The target is holo-[acyl-carrier-protein] synthase from Actinomycetota, an enzyme that attaches the phosphopantetheine arm to acyl carrier proteins. The chain used here may be one domain of it.

Target sequence: MVIGVGVDVVDVERFRASLTRTPTMRDRIFTPAELDHVATKFDPVLSLAARFAAREAVMKAMGLGLGAFGFHDASVRIDDAGAPHLIISGQAATLAVERGIDTWHLSLAHDAGVATAMVVASGQP

The binder is a minibinder of 66 residues, and the starting design was the first incumbent.

Starting design: MTKTLYFPDFDLDIDVPVSELEKEESTVTVGGYTLAIFKEGENVVDVLLKNDDSNDFEFSQFDLSQ

This is the structural model for those sequences.
Amino acid sequence: MVIGVGVDVVDVERFRASLTRTPTMRDRIFTPAELDHVATKFDPVLSLAARFAAREAVMKAMGLGLGAFGFHDASVRIDDAGAPHLIISGQAATLAVERGIDTWHLSLAHDAGVATAMVVASGQP
Amino acid sequence: MTKTLYFPDFDLDIDVPVSELEKEESTVTVGGYTLAIFKEGENVVDVLLKNDDSNDFEFSQFDLSQ
Repeated sequence: MVIGVGVDVVDVERFRASLTRTPTMRDRIFTPAELDHVATKFDPVLSLAARFAAREAVMKAMGLGLGAFGFHDASVRIDDAGAPHLIISGQAATLAVERGIDTWHLSLAHDAGVATAMVVASGQP
Repeated sequence: MTKTLYFPDFDLDIDVPVSELEKEESTVTVGGYTLAIFKEGENVVDVLLKNDDSNDFEFSQFDLSQ
């Protein structure tokens, strides 16, 4: 059963400018694993903007906002086939269990100057 | 007991309670904006500002010593 859906859209150039202005936010928002993964990409900011959107989409799927859980609690891994998956941990996992969420679905895209993430939270209420 | 922080992308001043700026990490809502605040040094904070009514955001760093 679908428990929640979240979508978020991030302006990539605004995100780039913000990270350039405040580079310490990179480590605060993204896990070492995520940073290691994107470090070899042609333009890592595209991938990071999508991962920031994923965090916002997770919050929206649970009916929550910024500050409900830590940024590292909702991270993205890429499987061998190149598909993105959410890793939900810490306080985010606690809040998910409280809502009957046991499964997460994620899609990422970037085009036309934006990065997007769509999240579906599924389970038994 | 607030400190005014200027956010250039929004061209916006926000008065933030000093008590929130003294924590290692905090989240505060001021008007229609939510700020995630992280201490980076003795008088330095990193702030993520988000507009509650849009997808607009900004990361900024502030030296609070002056």

Every structure and every effect on binding described here is a presumably reasonable guess computed by a prediction model, not a measured result.

The starting design laid its strands against a target surface built mainly from helices. The middle of that surface is greasy, with the target's Phe15, Leu19, Met25, Ile29, Phe52 and Phe71 close together and Leu66 in a loop to one side. Charged groups surround it: Arg14, Arg21 and Arg28, with Glu56 beyond. The binder met the greasy part with Phe38 on strand 4, Leu48 on strand 5, and Phe57 and Phe59 on strand 6. Phe59 reached seven target residues, and its backbone hydrogen-bonded to Ser18, Arg21 and Thr22. Around this core, the binder's Asp9 paired with Arg21, Glu40 and Asp46 with Arg28, Lys50 with Glu56, and Asp56 with Arg14. Thr27, Thr34 and Ala36 lay along the loop at Gly67 and Leu66.

The first variant carried two substitutions, Leu48 to Tyr and Phe59 to Arg. Together they were predicted to be severely damaging, so the incumbent stayed. Leu48 had rested on the target's Met25, Phe52 and Phe71, and Phe59 had filled the pocket beside them. The model could not place the altered binder with confidence, so no new contacts can be read. A likely reason is that arginine brought a positive charge into a greasy pocket, though the pair does not show how much tyrosine contributed.

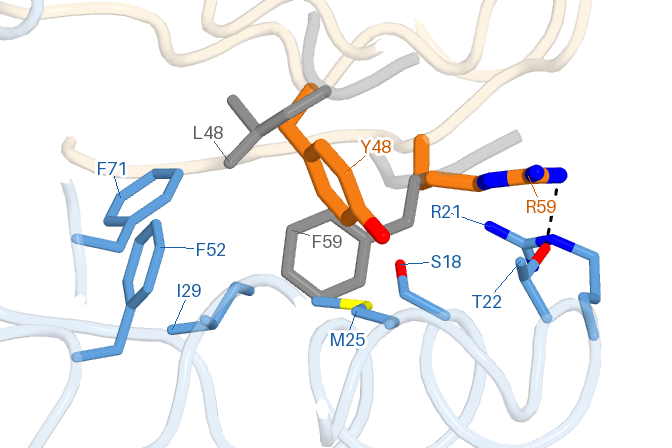
Leu48 to Tyr and Phe59 to Arg, with the old side chains in gray, the new ones in orange, and the target's Ser18, Arg21, Thr22, Met25, Ile29, Phe52 and Phe71 in blue. These views use one predicted model apiece and draw its polar contacts as dashes; the text follows the consensus of the predictions, so the two can differ.

Next, Glu40 on strand 4 became Met and Glu58 on strand 6 became Ala. The predicted effect was negative, and the incumbent was kept. Glu40 had touched the target's Thr24 and formed a salt bridge with Arg28; Met40 kept the first contact but could not form the second. Glu58 had only grazed Ser18 and Arg21, and Ala58 grazed Ser18 alone. Losing a negative charge beside Arg28 probably hurt, but the two substitutions were not tested apart.

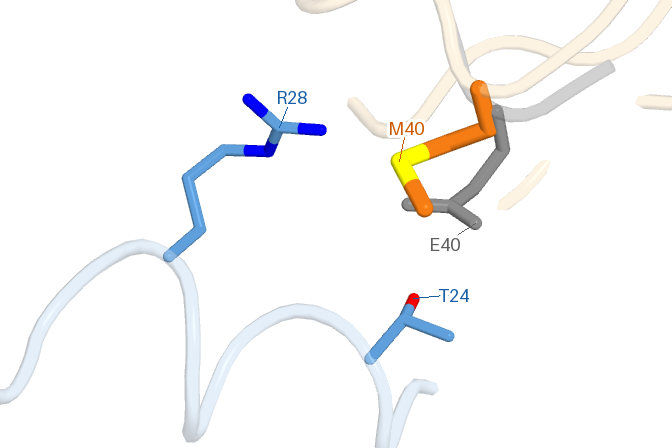
Glu40 to Met, shown with the target's Thr24 and Arg28.

Another variant combined Asn55 to Arg with Phe59 to Ser, both on strand 6. This pair was predicted to be damaging, and the incumbent remained in place. Asn55 had hydrogen-bonded to the backbone of the target's Val9, while Arg55 merely rested against that residue. Ser59 gained hydrogen bonds to Ser18 and Thr22, yet it gave up the contacts with Phe15, Leu19, Met25, Ile29 and Phe52. It seems that a small polar side chain could not replace the lost greasy surface, although Arg55 may share the blame.

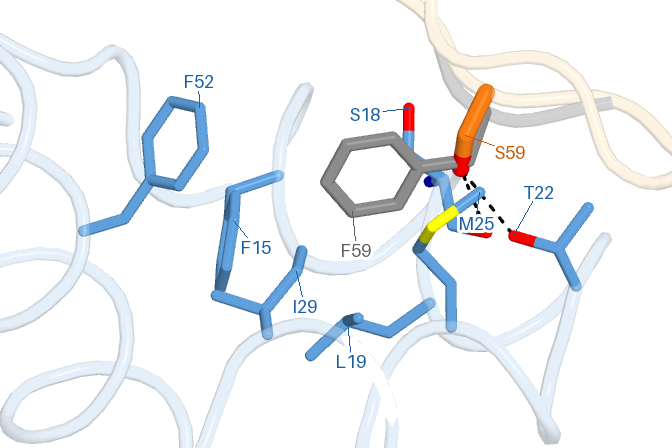
Phe59 to Ser, shown with the target's Phe15, Ser18, Leu19, Thr22, Met25, Ile29 and Phe52.

Ser60, next to Phe59 on strand 6, was then changed to Ala as a single substitution. The predicted effect was positive, and this variant became the incumbent. Position 60 met the target through its backbone, which hydrogen-bonded to Thr22 both before and after. The serine hydroxyl had made no listed contact, so removing it cost nothing visible. The contacts do not explain why the prediction improved; elsewhere, some were even lost.

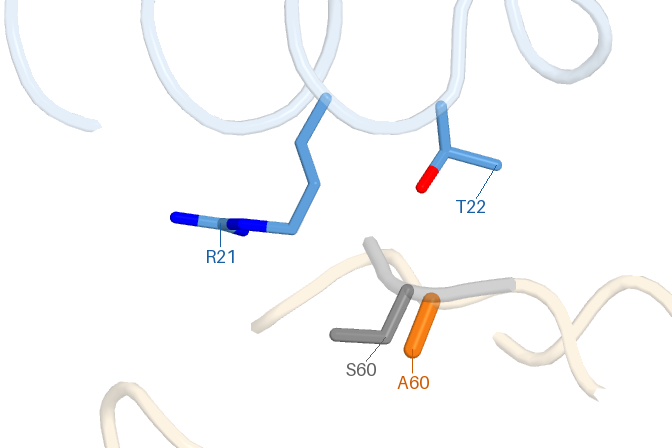
Ser60 to Ala, shown with the target's Arg21 and Thr22.

On this new incumbent, Asp46 on strand 5 became Thr, and Ala60 went back to Ser. The pair was predicted to be tolerated, with no clear change either way, so the incumbent was not replaced. Thr46 kept the hydrogen bond to the target's Thr24 and the contact with Met25, but lost the salt bridge that Asp46 had made with Arg28. The backbone bond from position 60 to Thr22 survived. With two changes at once, one may have offset the other.

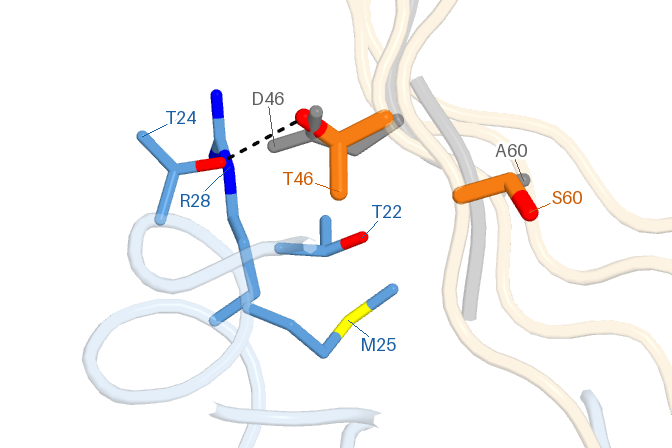
Asp46 to Thr and Ala60 to Ser, shown with the target's Thr22, Thr24, Met25 and Arg28.

The following variant changed two neighbors on strand 5, Leu48 to Val and Leu49 to Ile. These substitutions were predicted to be advantageous as a pair, and the variant became the incumbent. Leu48 had touched the target's Met25, Phe52, Leu66 and Phe71; the shorter Val48 kept all of these except Phe52. Position 49 had no steady contact with the target in either form. Val48 stayed greasy, as this surface seems to require, but the contacts do not show where the gain came from or which substitution supplied it.

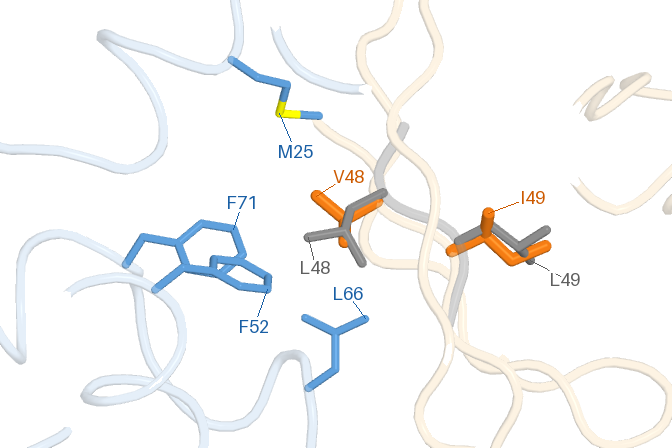
Leu48 to Val and Leu49 to Ile, shown with the target's Met25, Phe52, Leu66 and Phe71.

Asp46 was altered again, this time to Leu and on its own. The substitution was predicted to be damaging, and the incumbent held. Asp46 had hydrogen-bonded to the target's Thr24 and paired with Arg28, whereas Leu46 only brushed Met25. Nearby, Val48 also lost its contacts with Met25, Leu66 and Phe71. A greasy side chain probably suits this spot poorly because it can satisfy neither the polar threonine nor the charged arginine.

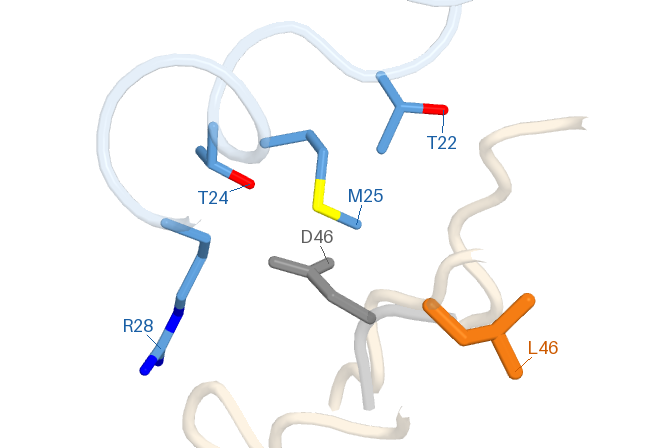
Asp46 to Leu, shown with the target's Thr22, Thr24, Met25 and Arg28.

Two strands were changed in the next variant: Ala36 to Val on strand 4 and Asp46 to Ser on strand 5. The predicted effect was positive, and the variant was carried forward as the incumbent. Val36 still rested on the target's Leu66, now with a larger greasy side chain. Ser46 gave up the pairing with Arg28 and kept only light contact with Thr22, Thr24 and Met25, while Glu40 still paired with Arg28. The better match to Leu66 may have helped, but the two substitutions were not separated.

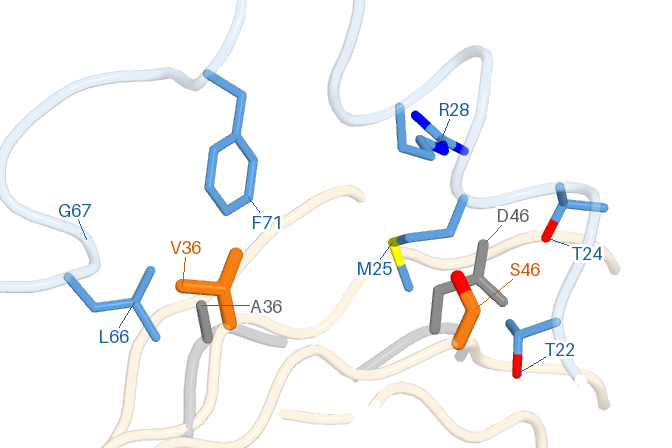
Ala36 to Val and Asp46 to Ser, shown with the target's Thr22, Thr24, Met25, Arg28, Leu66, Gly67 and Phe71.

A single substitution, Phe59 to Thr, came next. It was predicted to be damaging, and the incumbent was unchanged. Thr59 kept backbone bonds to the target's Ser18 and Arg21 and added side-chain hydrogen bonds to Ser18 and Thr22. It lost Phe15, Leu19, Ile29 and Phe52, however, and the backbone bond from Ala60 to Thr22 disappeared. Because nothing else was changed, this variant ties the predicted loss to position 59, where new hydrogen bonds apparently did not make up for the missing aromatic bulk.

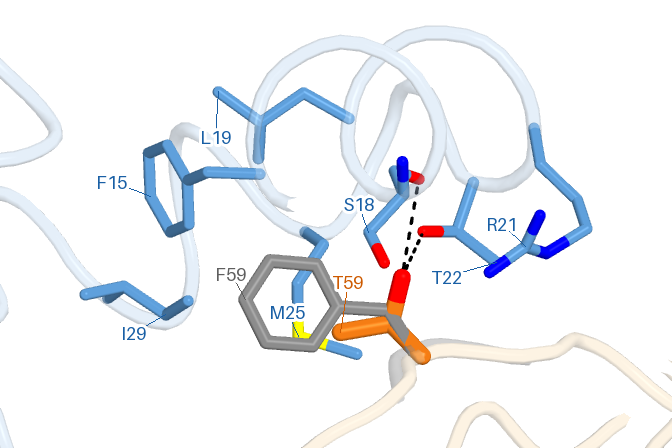
Phe59 to Thr, shown with the target's Phe15, Ser18, Leu19, Arg21, Thr22, Met25 and Ile29.

Asn55 to Ser and Phe59 to Asp were then introduced together. The predicted effect was strongly negative, and the incumbent stayed. Asn55 had hydrogen-bonded to the target's Asp8, a contact that Ser55 did not keep. Asp59 hydrogen-bonded to Ser18 and Thr22 but touched none of the greasy residues that Phe59 had covered. Salt bridges from Lys50 to Glu56 and from Glu58 to Arg21 were lost too. A charge placed in a greasy pocket is the likeliest cause, with some doubt left by the change at position 55.

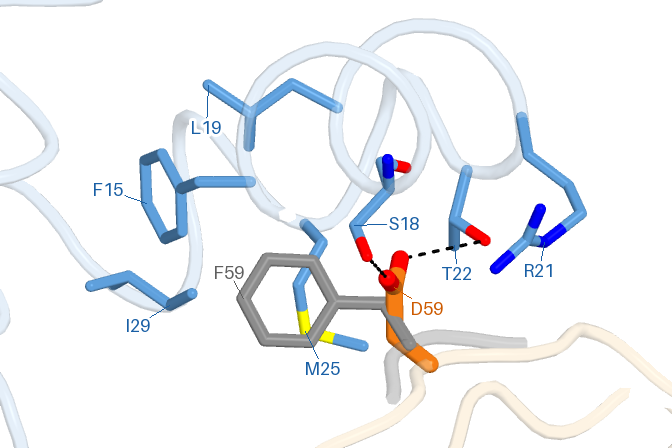
Phe59 to Asp, shown with the target's Phe15, Ser18, Leu19, Arg21, Thr22, Met25 and Ile29.

In another single-substitution variant, Val48 became Phe. It was predicted to be damaging, so the incumbent remained. Phe48 kept the target's Met25, Leu66 and Phe71 and added Phe52, which looks like an improvement in isolation. Meanwhile, Phe59 lost its contact with Phe52 and its backbone bond to Ser18. The larger ring may have crowded its neighbor, so that a contact gained at one position was paid for at another.

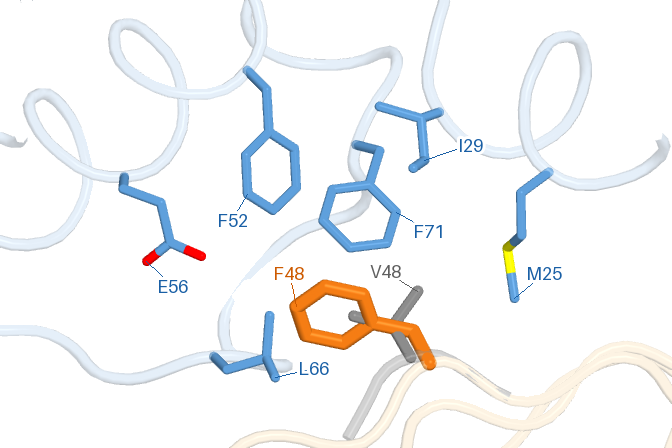
Val48 to Phe, shown with the target's Met25, Ile29, Phe52, Glu56, Leu66 and Phe71.

The next pair was Phe10 to Tyr, in a loop, and Thr34 to Asn, on strand 4. It was predicted to be damaging, and the incumbent was retained. Phe10 had been only marginally in touch with the target's Arg14, and Tyr10 made no lasting contact. Asn34 still rested on Leu66, but its more polar side chain is probably a poorer partner for a leucine. Backbone bonds from Phe59 to Ser18 and from Ala60 to Thr22 were also lost. The share of each substitution is unknown.

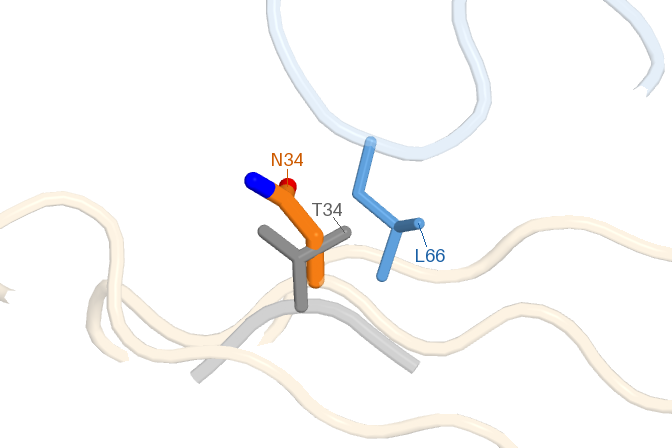
Thr34 to Asn, shown with the target's Leu66.

Phe38 to Leu, on strand 4, was joined with Phe59 to Asp. The combination was predicted to be severely damaging, leaving the incumbent in place. Phe38 had covered the target's Met25, Arg28 and Phe71. No trustworthy placement of this variant emerged, so its contacts cannot be described. Asp59 again put a negative charge where a greasy ring had been, which is reason enough to expect trouble; what Leu38 would do alone remains open.

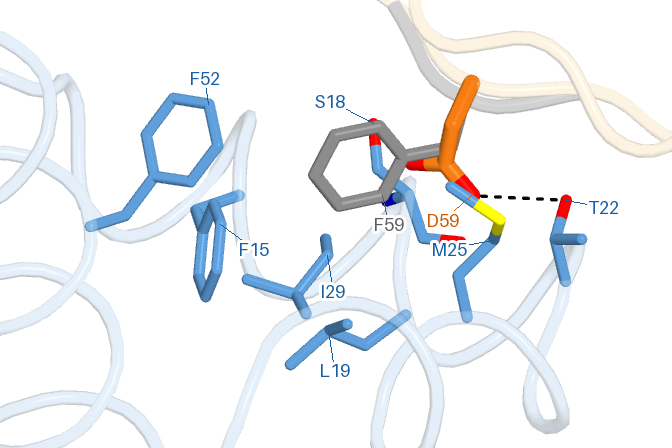
Phe59 to Asp, shown with the target's Phe15, Ser18, Leu19, Thr22, Met25, Ile29 and Phe52.

Phe38 to Gln and Phe57 to His were tried together. The predicted effect was strongly negative, and the incumbent was kept. Gln38 lost the target's Met25 and Phe71 and stayed only loosely near Arg28. His57 gained a hydrogen bond to Glu56 and held on to Phe52, but it gave up Val10 and Phe15. Two greasy rings had been traded for more polar groups, which probably weakened the modelled core, although neither position was isolated.

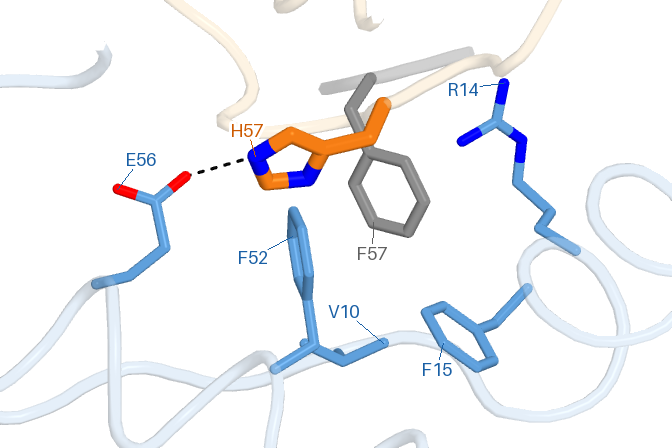
Phe57 to His, shown with the target's Val10, Arg14, Phe15, Phe52 and Glu56.

Position 46 was revisited with a single substitution, Ser46 to Arg. It was predicted to be severely damaging, and the incumbent did not change. Arg46 actually touched the target more than Ser46 had, resting on Thr22, Thr24 and Met25 and hydrogen-bonding to Thr24. At the same time, Glu58 lost its salt bridge with Arg21, and Phe59 lost its backbone bond to that same residue. The likely problem is charge, since Arg46 added a positive group to a region that already holds the target's Arg21 and Arg28.

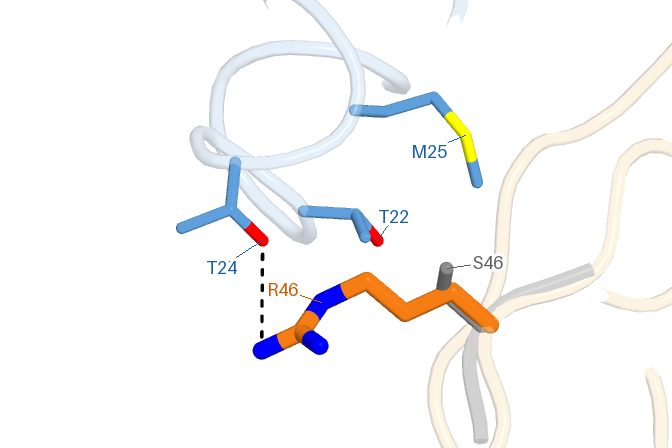
Ser46 to Arg, shown with the target's Thr22, Thr24 and Met25.

Tyr33 to Phe, on strand 4, was paired with Val48 to Leu. The two were predicted to be tolerated, about level with the incumbent, which was therefore kept. Position 33 had no steady contact with the target in either form. Leu48 touched Phe52 and Phe71, while Val48 had touched Met25, Leu66 and Phe71. Both are greasy and of moderate size, which may be why the exchange made little difference.

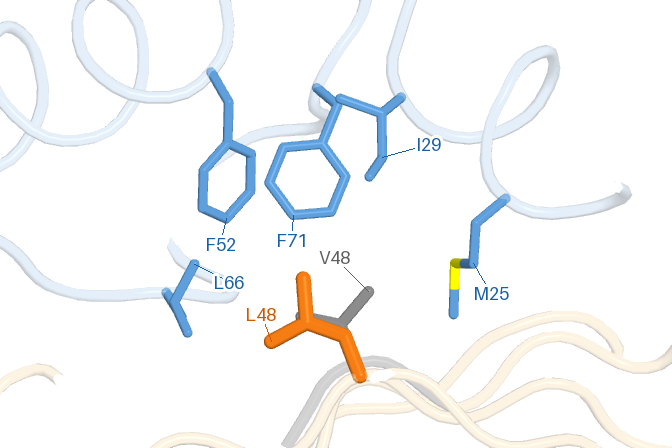
Val48 to Leu, shown with the target's Met25, Ile29, Phe52, Leu66 and Phe71.

Val36 to Ser was made as a single substitution. The predicted effect was negative, and the incumbent stood. Ser36 still touched the target's Leu66, and Glu40 even gained a contact with Thr24. What changed was the character of the side chain: a small polar group is probably a weaker partner for leucine than the greasy valine.

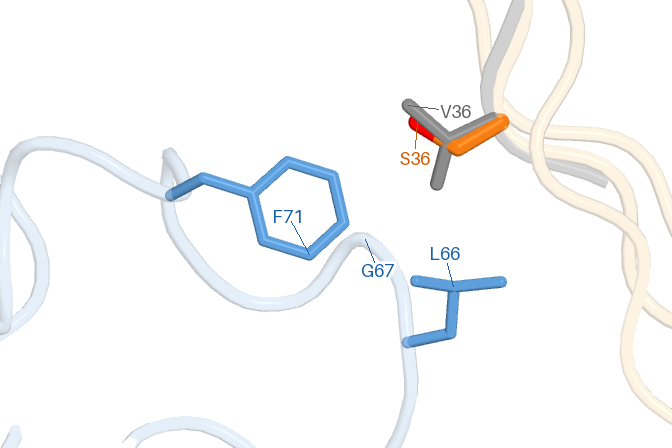
Val36 to Ser, shown with the target's Leu66, Gly67 and Phe71.

The overall best was thus the variant that had introduced Val36 and Ser46, which also carried Ala60, Val48 and Ile49 from earlier. It was predicted to be far better than the starting design, with a confidently modelled interface, though whether it binds in reality is unknown.

Final design: MTKTLYFPDFDLDIDVPVSELEKEESTVTVGGYTLVIFKEGENVVSVVIKNDDSNDFEFAQFDLSQ

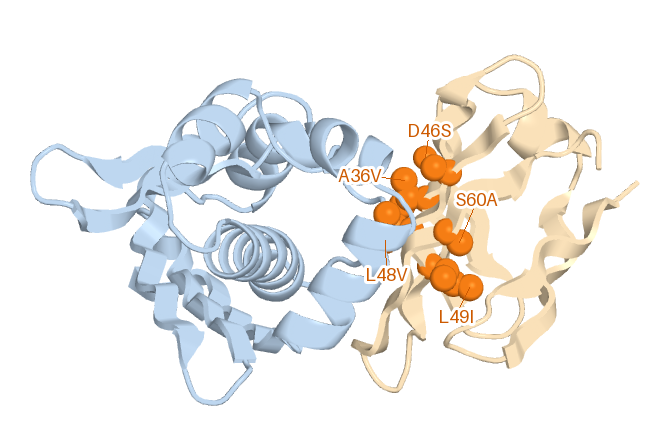
The whole final complex, with the target in pale blue, the binder in pale orange, and the side chains that differ from the starting design as orange spheres.

For this target, the predictions favor a greasy center with polar and charged groups around it. Position 59 carries the most contacts and calls for phenylalanine: threonine alone was predicted to be damaging, and every variant with serine, aspartate or arginine there also fared worse, though those came with a second change. Phenylalanine at 57 and 38 looks valuable too, but neither was tested alone. Position 48 favors a greasy side chain of moderate size, with valine and leucine about equal and phenylalanine worse. Beside the target's Leu66, position 36 favors valine over serine.

At the edge, position 46 tolerates small polar residues, while leucine and especially arginine are best avoided. Its salt bridge with Arg28 appears dispensable, at least while Glu40 still makes one. Keeping negative charge near the target's arginines, as Glu40, Glu58 and Asp9 do, and Lys50 near Glu56 is sensible, though less firmly supported. At position 60 the backbone makes the contact, and alanine was favored over serine in the one direct comparison. The broadest caution is that added contacts or hydrogen bonds did not guarantee a better prediction: Thr59, Phe48 and Arg46 all gained some, and all were predicted to be worse.